# Editing a minibinder against a WbuC family cupin

The target is a cupin fold metalloprotein of the WbuC family, from Nevskiaceae. Its binding site comprises a helix and a strand near the N-terminus, their flanking loops, and a loop from much later in the chain.

Target sequence: MTLRTISYDLLTGLAAQADASPRKRTNFNFHEGAESLVQRLIIQMSRGTYIRPHRHHEMDKWEMTLALSGVIEIIIFEDDGAVRERFRLEPNSSVIALELLPQTWHSYIPLTEHASFFEVKEGPYDAARITQFAPWAPAEGEASVPAYQKWLATAQPGQRYAV

The binder is a helical protein of 86 residues.

Starting sequence: SEEAFELFLELAELDDEAVARRLEELSPEELAELVDAIFLFIEIQDGEPDKLKSDPELMRIYRRGFRIQRVFQDHGFQRKIAAAAQ

Computed backbone of the complex, before any changes:
């Protein structure tokens, strides 16, 4: 094998894998490991997955997101957890990809039963990144996640999660 | 699950060929739970990089996690999960 492809058959398999996951998402890595200088992967989401709002603290670390399937909503937050902006990515549409500026609080929501994106970011993982999880949003697995997700689904710019 | 994470730790002690053979023995449900456990473990460590860097055994297991994901992917085990899904 001299090349590795992203095909719709692969995405169908990842969707089934995500559906079977209690987390309702999975990944497919193209990089060999944590030491890779350019990390590139698929994130495959099923409806209901919760990605805790987060950011990368480093001032100069870039991250690219490219829609592969379905409709992805990215939500940008203010430092205090208020929604700043909601943005949609979809293949073969007006917006297909974006670059996240450093220190941007964000999360992703699938707006279709399945949605996937390709992510490219600078490595090595253990030297290039510090993931900062939002203190104003519940951790994965906490009892408040369903209520937070319900609020986030329709929250408008300027609104914060009360409680 | 706890069982899936324990299996991950066992696999972390095997070479890639032995991992592939062990994965062949798993049901689609067991495969799905295993890959989920590895992904979750990696995400947790990504949020605690200082802890990861200070513990060589944890770093070794972390790197094995990436290799096991790669074995899983290269052998197409995701297709077994998809075939069994409704």
């Amino acid at each position: 094998m001299t090349l590795r492809t992203i095909s719709y058959d692969l995405l169908t398999g990842l969707a089934a894998q995500a559906d079977a996951s209690p987390r309702k998402r999975t990944n497919f890595n193209f990089h060999e490991g944590a030491e890779s200088l350019v990390q590139r992967l698929i994130i495959q989401m099923s409806r209901g997955t919760y990605i805790r709002p987060h950011r990368h603290h480093e001032m100069d670390k870039w991250e690219m997101t490219l829609a592969l399937s379905g409709v992805i909503e990215i939500i940008i937050f203010e430092d205090d957890g208020a929604v700043r902006e909601r943005f949609r990515l979809e293949p073969n549409s007006s917006v297909i990809a974006l670059e996240l500026l450093p220190q941007t609080w964000h999360s992703y929501i699938p707006l279709t039963e399945h949605a996937s994106f390709f992510e490219v970011k600078e490595g090595p993982y253990d030297a290039a990144r510090i993931t900062q999880f939002a203190p104003w949003a519940p951790a994965e697995g906490e009892a408040s996640v369903p209520a937070y997700q319900k609020w986030l689904a329709t929250a408008q710019p300027g609104q914060r999660y009360a409680v | 699950s706890e069982e899936a994470f324990e299996l991950f730790l066992e696999l972390a002690e095997l070479d890639d060929e032995a991992v592939a053979r062990r994965l062949e023995e798993l049901s689609p449900e067991e495969l799905a739970e295993l890959v989920d456990a590895i992904f979750l473990f990696i995400e947790i460590q990504d949020g605690e990089p200082d802890k990861l860097k200070s513990d060589p055994e944890l770093m070794r297991i972390y790197r094995r996690g990436f290799r096991i994901q790669r074995v899983f992917q290269d052998h197409g085990f995701q297709r077994k999960i998809a075939a069994a899904a409704q």

All structures and binding effects described here come from computation, not from experiment. Each mutant is compared with the template, meaning the best design so far.

## I81N

Binder residue I81, in helix 6, rests against Q17 of the target helix. With asparagine in its place, the mutant is predicted to bind worse. No reliable pose emerges, so the reason is uncertain, but a polar amide may be a poor substitute for isoleucine's nonpolar surface.

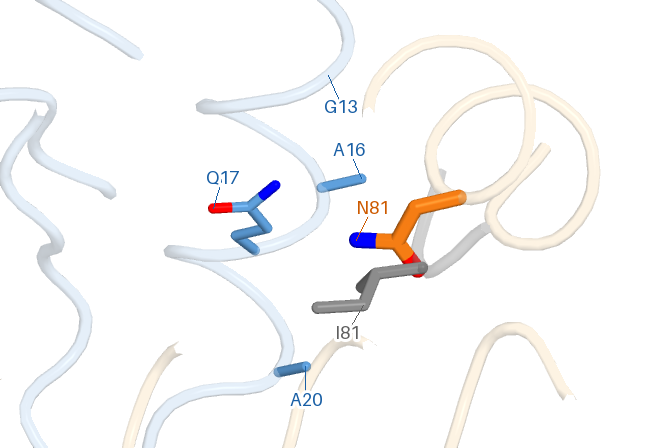
I81N near target G13, A16, Q17 and A20, with the old side chain gray, the new one orange and target residues blue. These views use one predicted model apiece and draw its polar contacts as dashes; a bond that most other predictions lack is treated as absent in the text.

## L40E

In binder helix 3, L40 lies against target R23. Changing it to glutamate makes the design less likely to bind, by the model. E40 only grazes R23, and binder Q73 loses its hydrogen bond to the backbone of target N29. An opposite charge nearby does not guarantee a salt bridge.

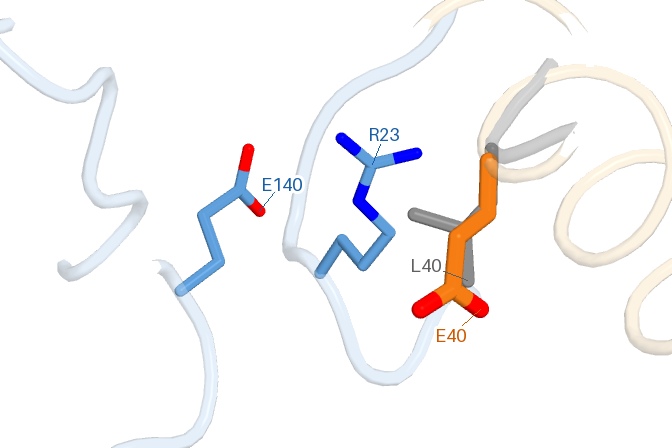
L40E with target R23 and E140.

## E43Q

Binder E43, also in helix 3, forms salt bridges with target R23 and R25 while lying near the like-charged E140. Its neutral counterpart, glutamine, is predicted to bind worse. The mutant cannot be placed with confidence. Attraction to the arginines probably outweighs any repulsion from E140.

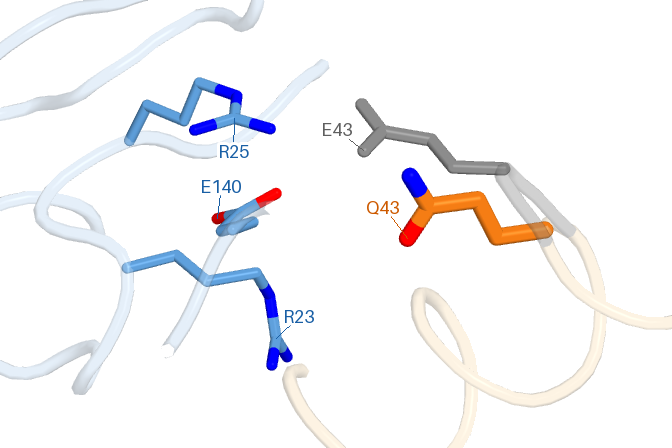
E43Q with target R23, R25 and E140.

## Q78Y

From binder helix 6, Q78 makes only glancing contact with target L10, G13, Q17 and F28. The tyrosine mutant is predicted to bind better and becomes the template.

Y78 packs against target L10, G13, L14 and F28. Its ring plausibly fills a hydrophobic patch between helix and strand, where glycine leaves room. The pose also shifts: the backbone of binder A32 gains a hydrogen bond to target Q17, while binder L40 leaves target R23 and binder E43 loses its bridge to R25.

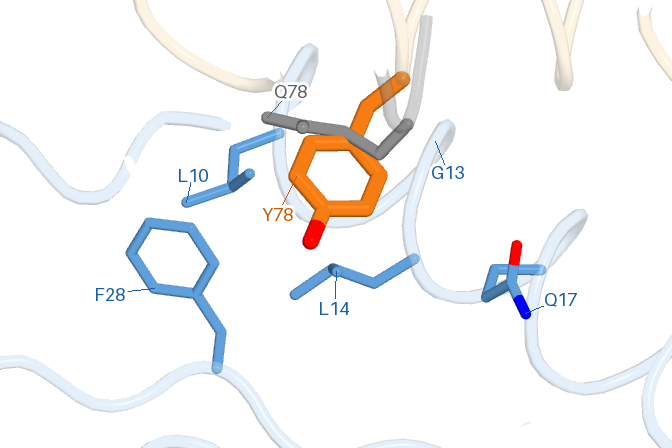
Q78Y with target L10, G13, L14, Q17 and F28.

## Y78R

Arginine now replaces the binder tyrosine that covers target L10, G13, L14 and F28. By the model, this mutant is less likely to bind. In a shifted pose, R78 reaches target G13, L14 and Q17 but gives up L10 and F28. A flexible, charged chain seems to suit this patch less well than a ring, and Y78 stays.

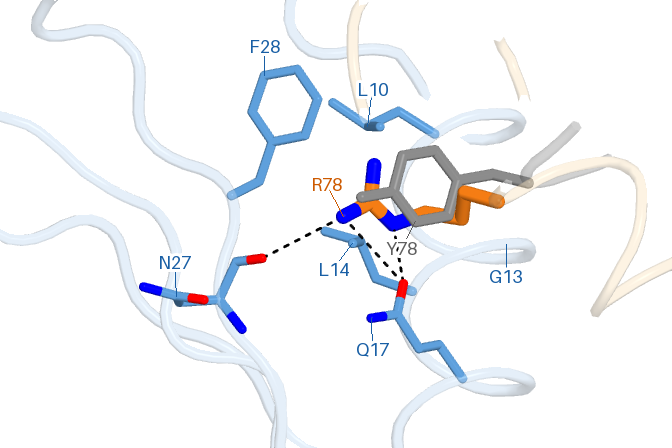
Y78R with target L10, G13, L14, Q17, N27 and F28.

## D50E

Binder D50, in helix 4, just brushes target A127. Lengthened to glutamate, it gives a mutant predicted to bind about as well as the template, which is retained. E50 brushes target D126 instead, suggesting that neither acid contributes much at this edge.

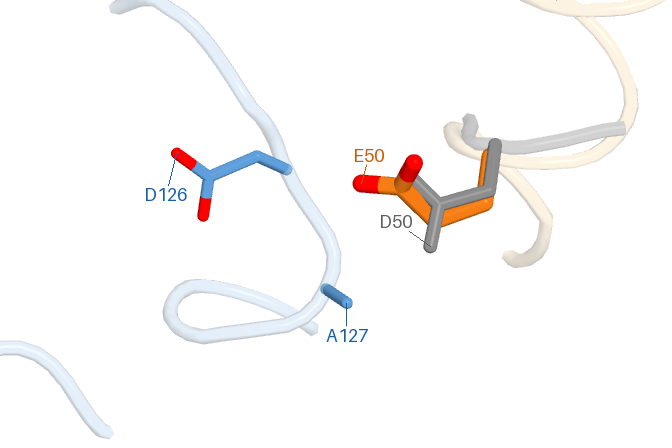
D50E with target D126 and A127.

## D36S

D36 of binder helix 3 forms a hydrogen bond with target S21. Serine here leaves the design far less likely to bind, by the model. S36 makes only faint contact with target Q17, and binder I81 comes away from target A16. Serine can form hydrogen bonds, but is probably too short to keep this one.

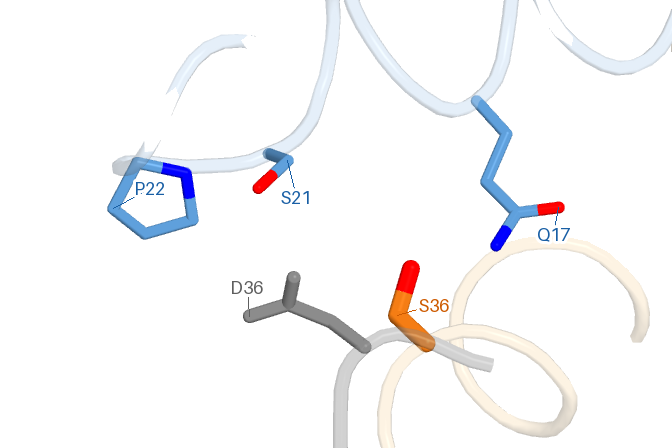
D36S with target Q17, S21 and P22.

## R70I

In binder helix 5, R70 lies against target R4 and E32, forming a salt bridge with the glutamate but sharing the arginine's charge. The isoleucine mutant is predicted to bind far worse, and has no dependable pose. Perhaps the short, branched side chain surrenders arginine's contacts without supplying others.

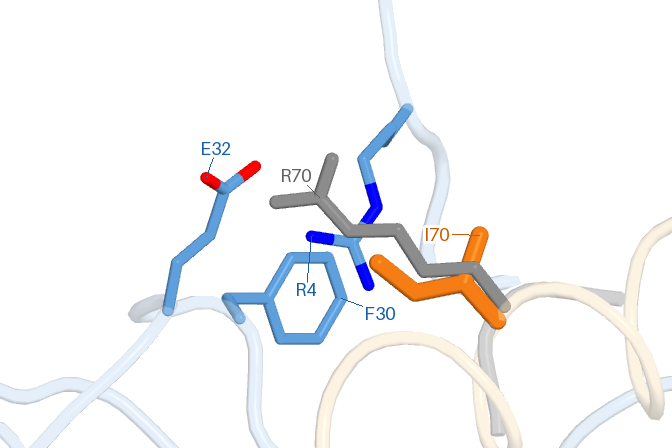
R70I with target R4, F30 and E32.

## D46P

Binder D46, late in helix 3, sits against target Y125. With proline, the model finds binding less likely. P46 has no lasting target contact, and the salt bridge to target R23 passes from binder E43 to D36. Proline's constrained backbone may disturb the end of the helix, adding to the lost packing.

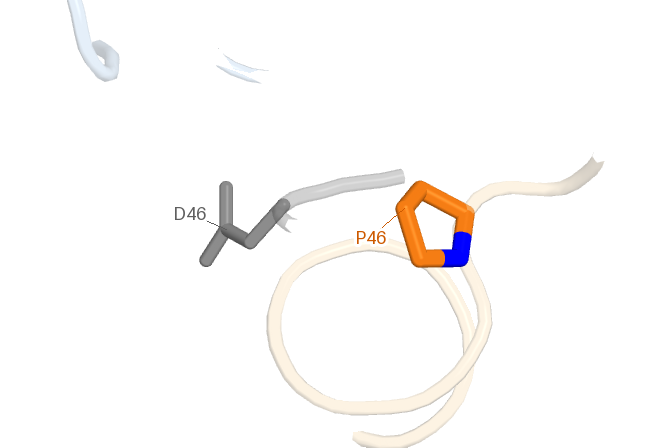
D46P, with the old binder laid onto the new pose and no target residue near enough to draw.

## R63M

R63, in binder helix 5, makes a salt bridge with target E35. Substituting methionine yields a mutant predicted to bind far worse. M63 leans on target E32, binder R67 loses its bridge to that residue, and binder A32 loses its bond to target Q17. This acidic loop apparently needs a positive partner at position 63.

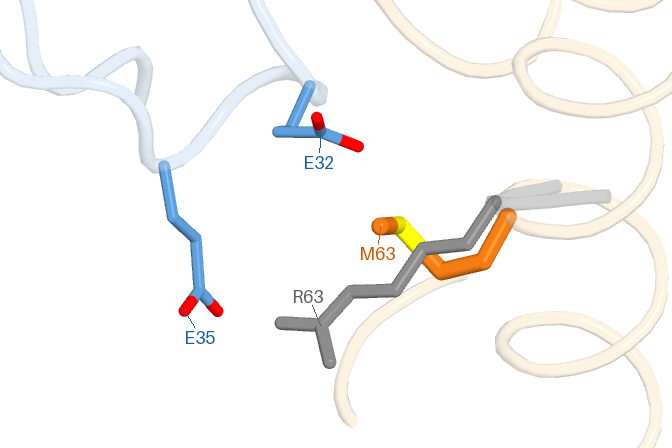
R63M with target E32 and E35.

## I42K

Binder I42, in helix 3, scarcely reaches target N29. The lysine mutant is far less likely to bind, by the model. Yet K42 forms a hydrogen bond to N29, and binder K53 gains a salt bridge with target D126. These contacts do not explain the result; isoleucine may instead support the binder's own fold.

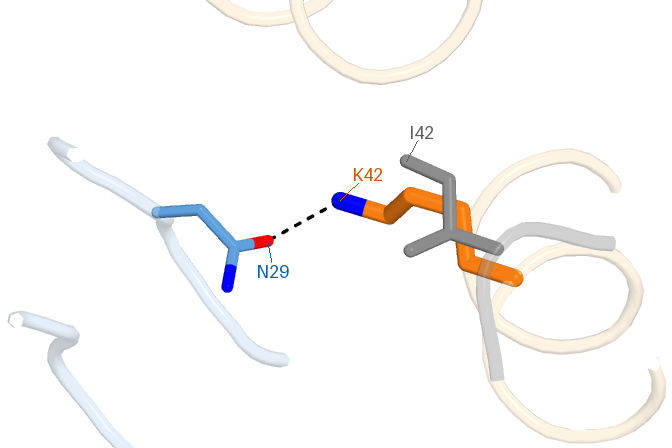
I42K with target N29.

## A82S

A82, in binder helix 6, touches target T12. Adding a hydroxyl to make serine gives a design predicted to bind worse. S82 still touches T12, and binder P49 gains contact with target A127, so the contacts offer no clear cause. Serine's lower helix propensity is one possibility.

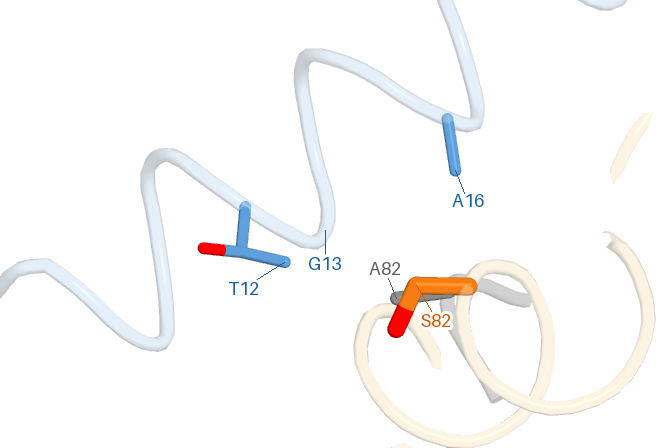
A82S with target T12, G13 and A16.

## R70F

This edit puts phenylalanine in place of binder R70, which pairs with target E32 and lies close to the positive R4. The mutant is more likely to bind, by the model, and becomes the template, with Y78 carried along.

F70 keeps contact with target R4 and E32 and adds F28 and F30. Binder D74 also gains a salt bridge to R4. Since isoleucine removes the same charge and fares much worse, relief of repulsion is unlikely to be enough. The ring's reach and aromatic packing probably make the difference.

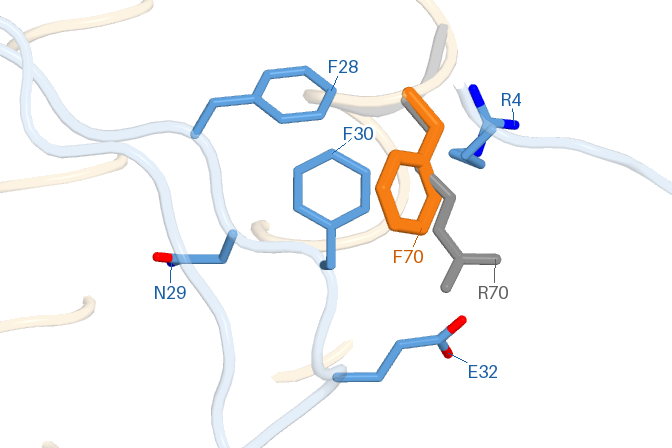
R70F with target R4, F28, N29, F30 and E32.

## Y78K

Binder Y78 still covers target L10, G13, L14 and F28. When it becomes lysine, the design is predicted to bind far worse. There is no trustworthy pose to inspect, but the result agrees with the arginine mutant: this patch appears to prefer an aromatic ring to a positive chain.

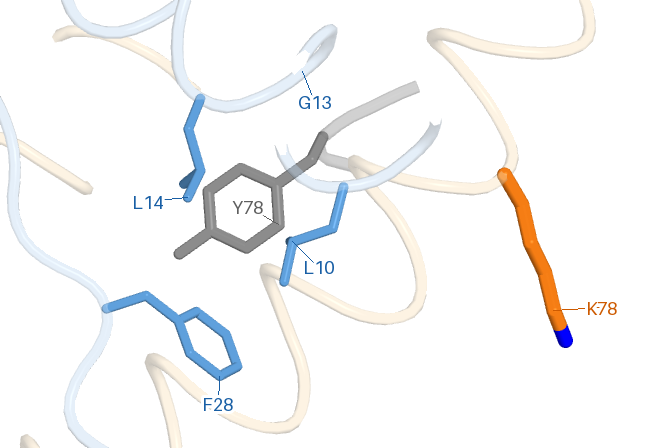
Y78K, laid onto the earlier design's pose, with target L10, G13, L14 and F28.

## Q69L

Q69, in binder helix 5, contacts target F28 and N29 and forms a hydrogen bond with the N29 backbone. Leucine makes binding less likely, by the model. L69 hardly meets N29, and as the pose shifts, binder A32, V35 and D36 lose contacts with target Q17. The glutamine amide probably helps position the binder on the strand, using a bond that leucine's side chain cannot make.

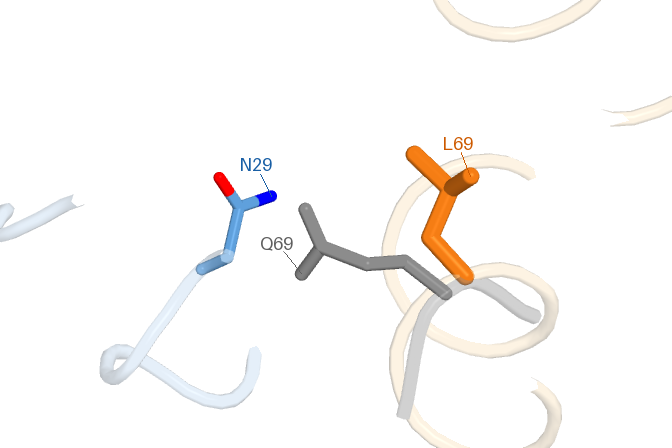
Q69L with target N29, the old binder laid onto the new pose.

## The design with Q78Y and R70F

The best design carries Q78Y and R70F. It is predicted to bind far better than the starting design, and its interface is modelled with confidence.

Final sequence: SEEAFELFLELAELDDEAVARRLEELSPEELAELVDAIFLFIEIQDGEPDKLKSDPELMRIYRRGFRIQFVFQDHGFYRKIAAAAQ

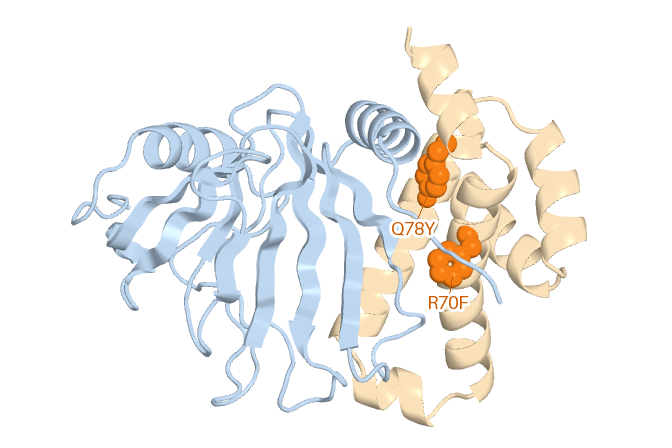
The final complex, with the target pale blue, the binder pale orange and the side chains from Q78Y and R70F as orange spheres.

## What this target wants from a binder

The predictions favor aromatic side chains at two binder positions that both meet target F28. Tyrosine at 78 also covers target L10, G13 and L14, while phenylalanine at 70 reaches target F30, R4 and E32.

Around these rings, they favor well-placed polar groups. Binder D36 and Q69 supply hydrogen bonds to target S21 and the N29 backbone, respectively. An acid at binder position 43 pairs with target R23, and arginine at 63 pairs with target E35.

The predictions disfavor positive chains at binder position 78, isoleucine at 70, serine at 36, leucine at 69, proline at 46, and loss of charge at 43 or 63. They also favor keeping binder L40, I42, I81 and A82 nonpolar, since the polar replacement tried at each is predicted to bind worse, even where it adds a hydrogen bond.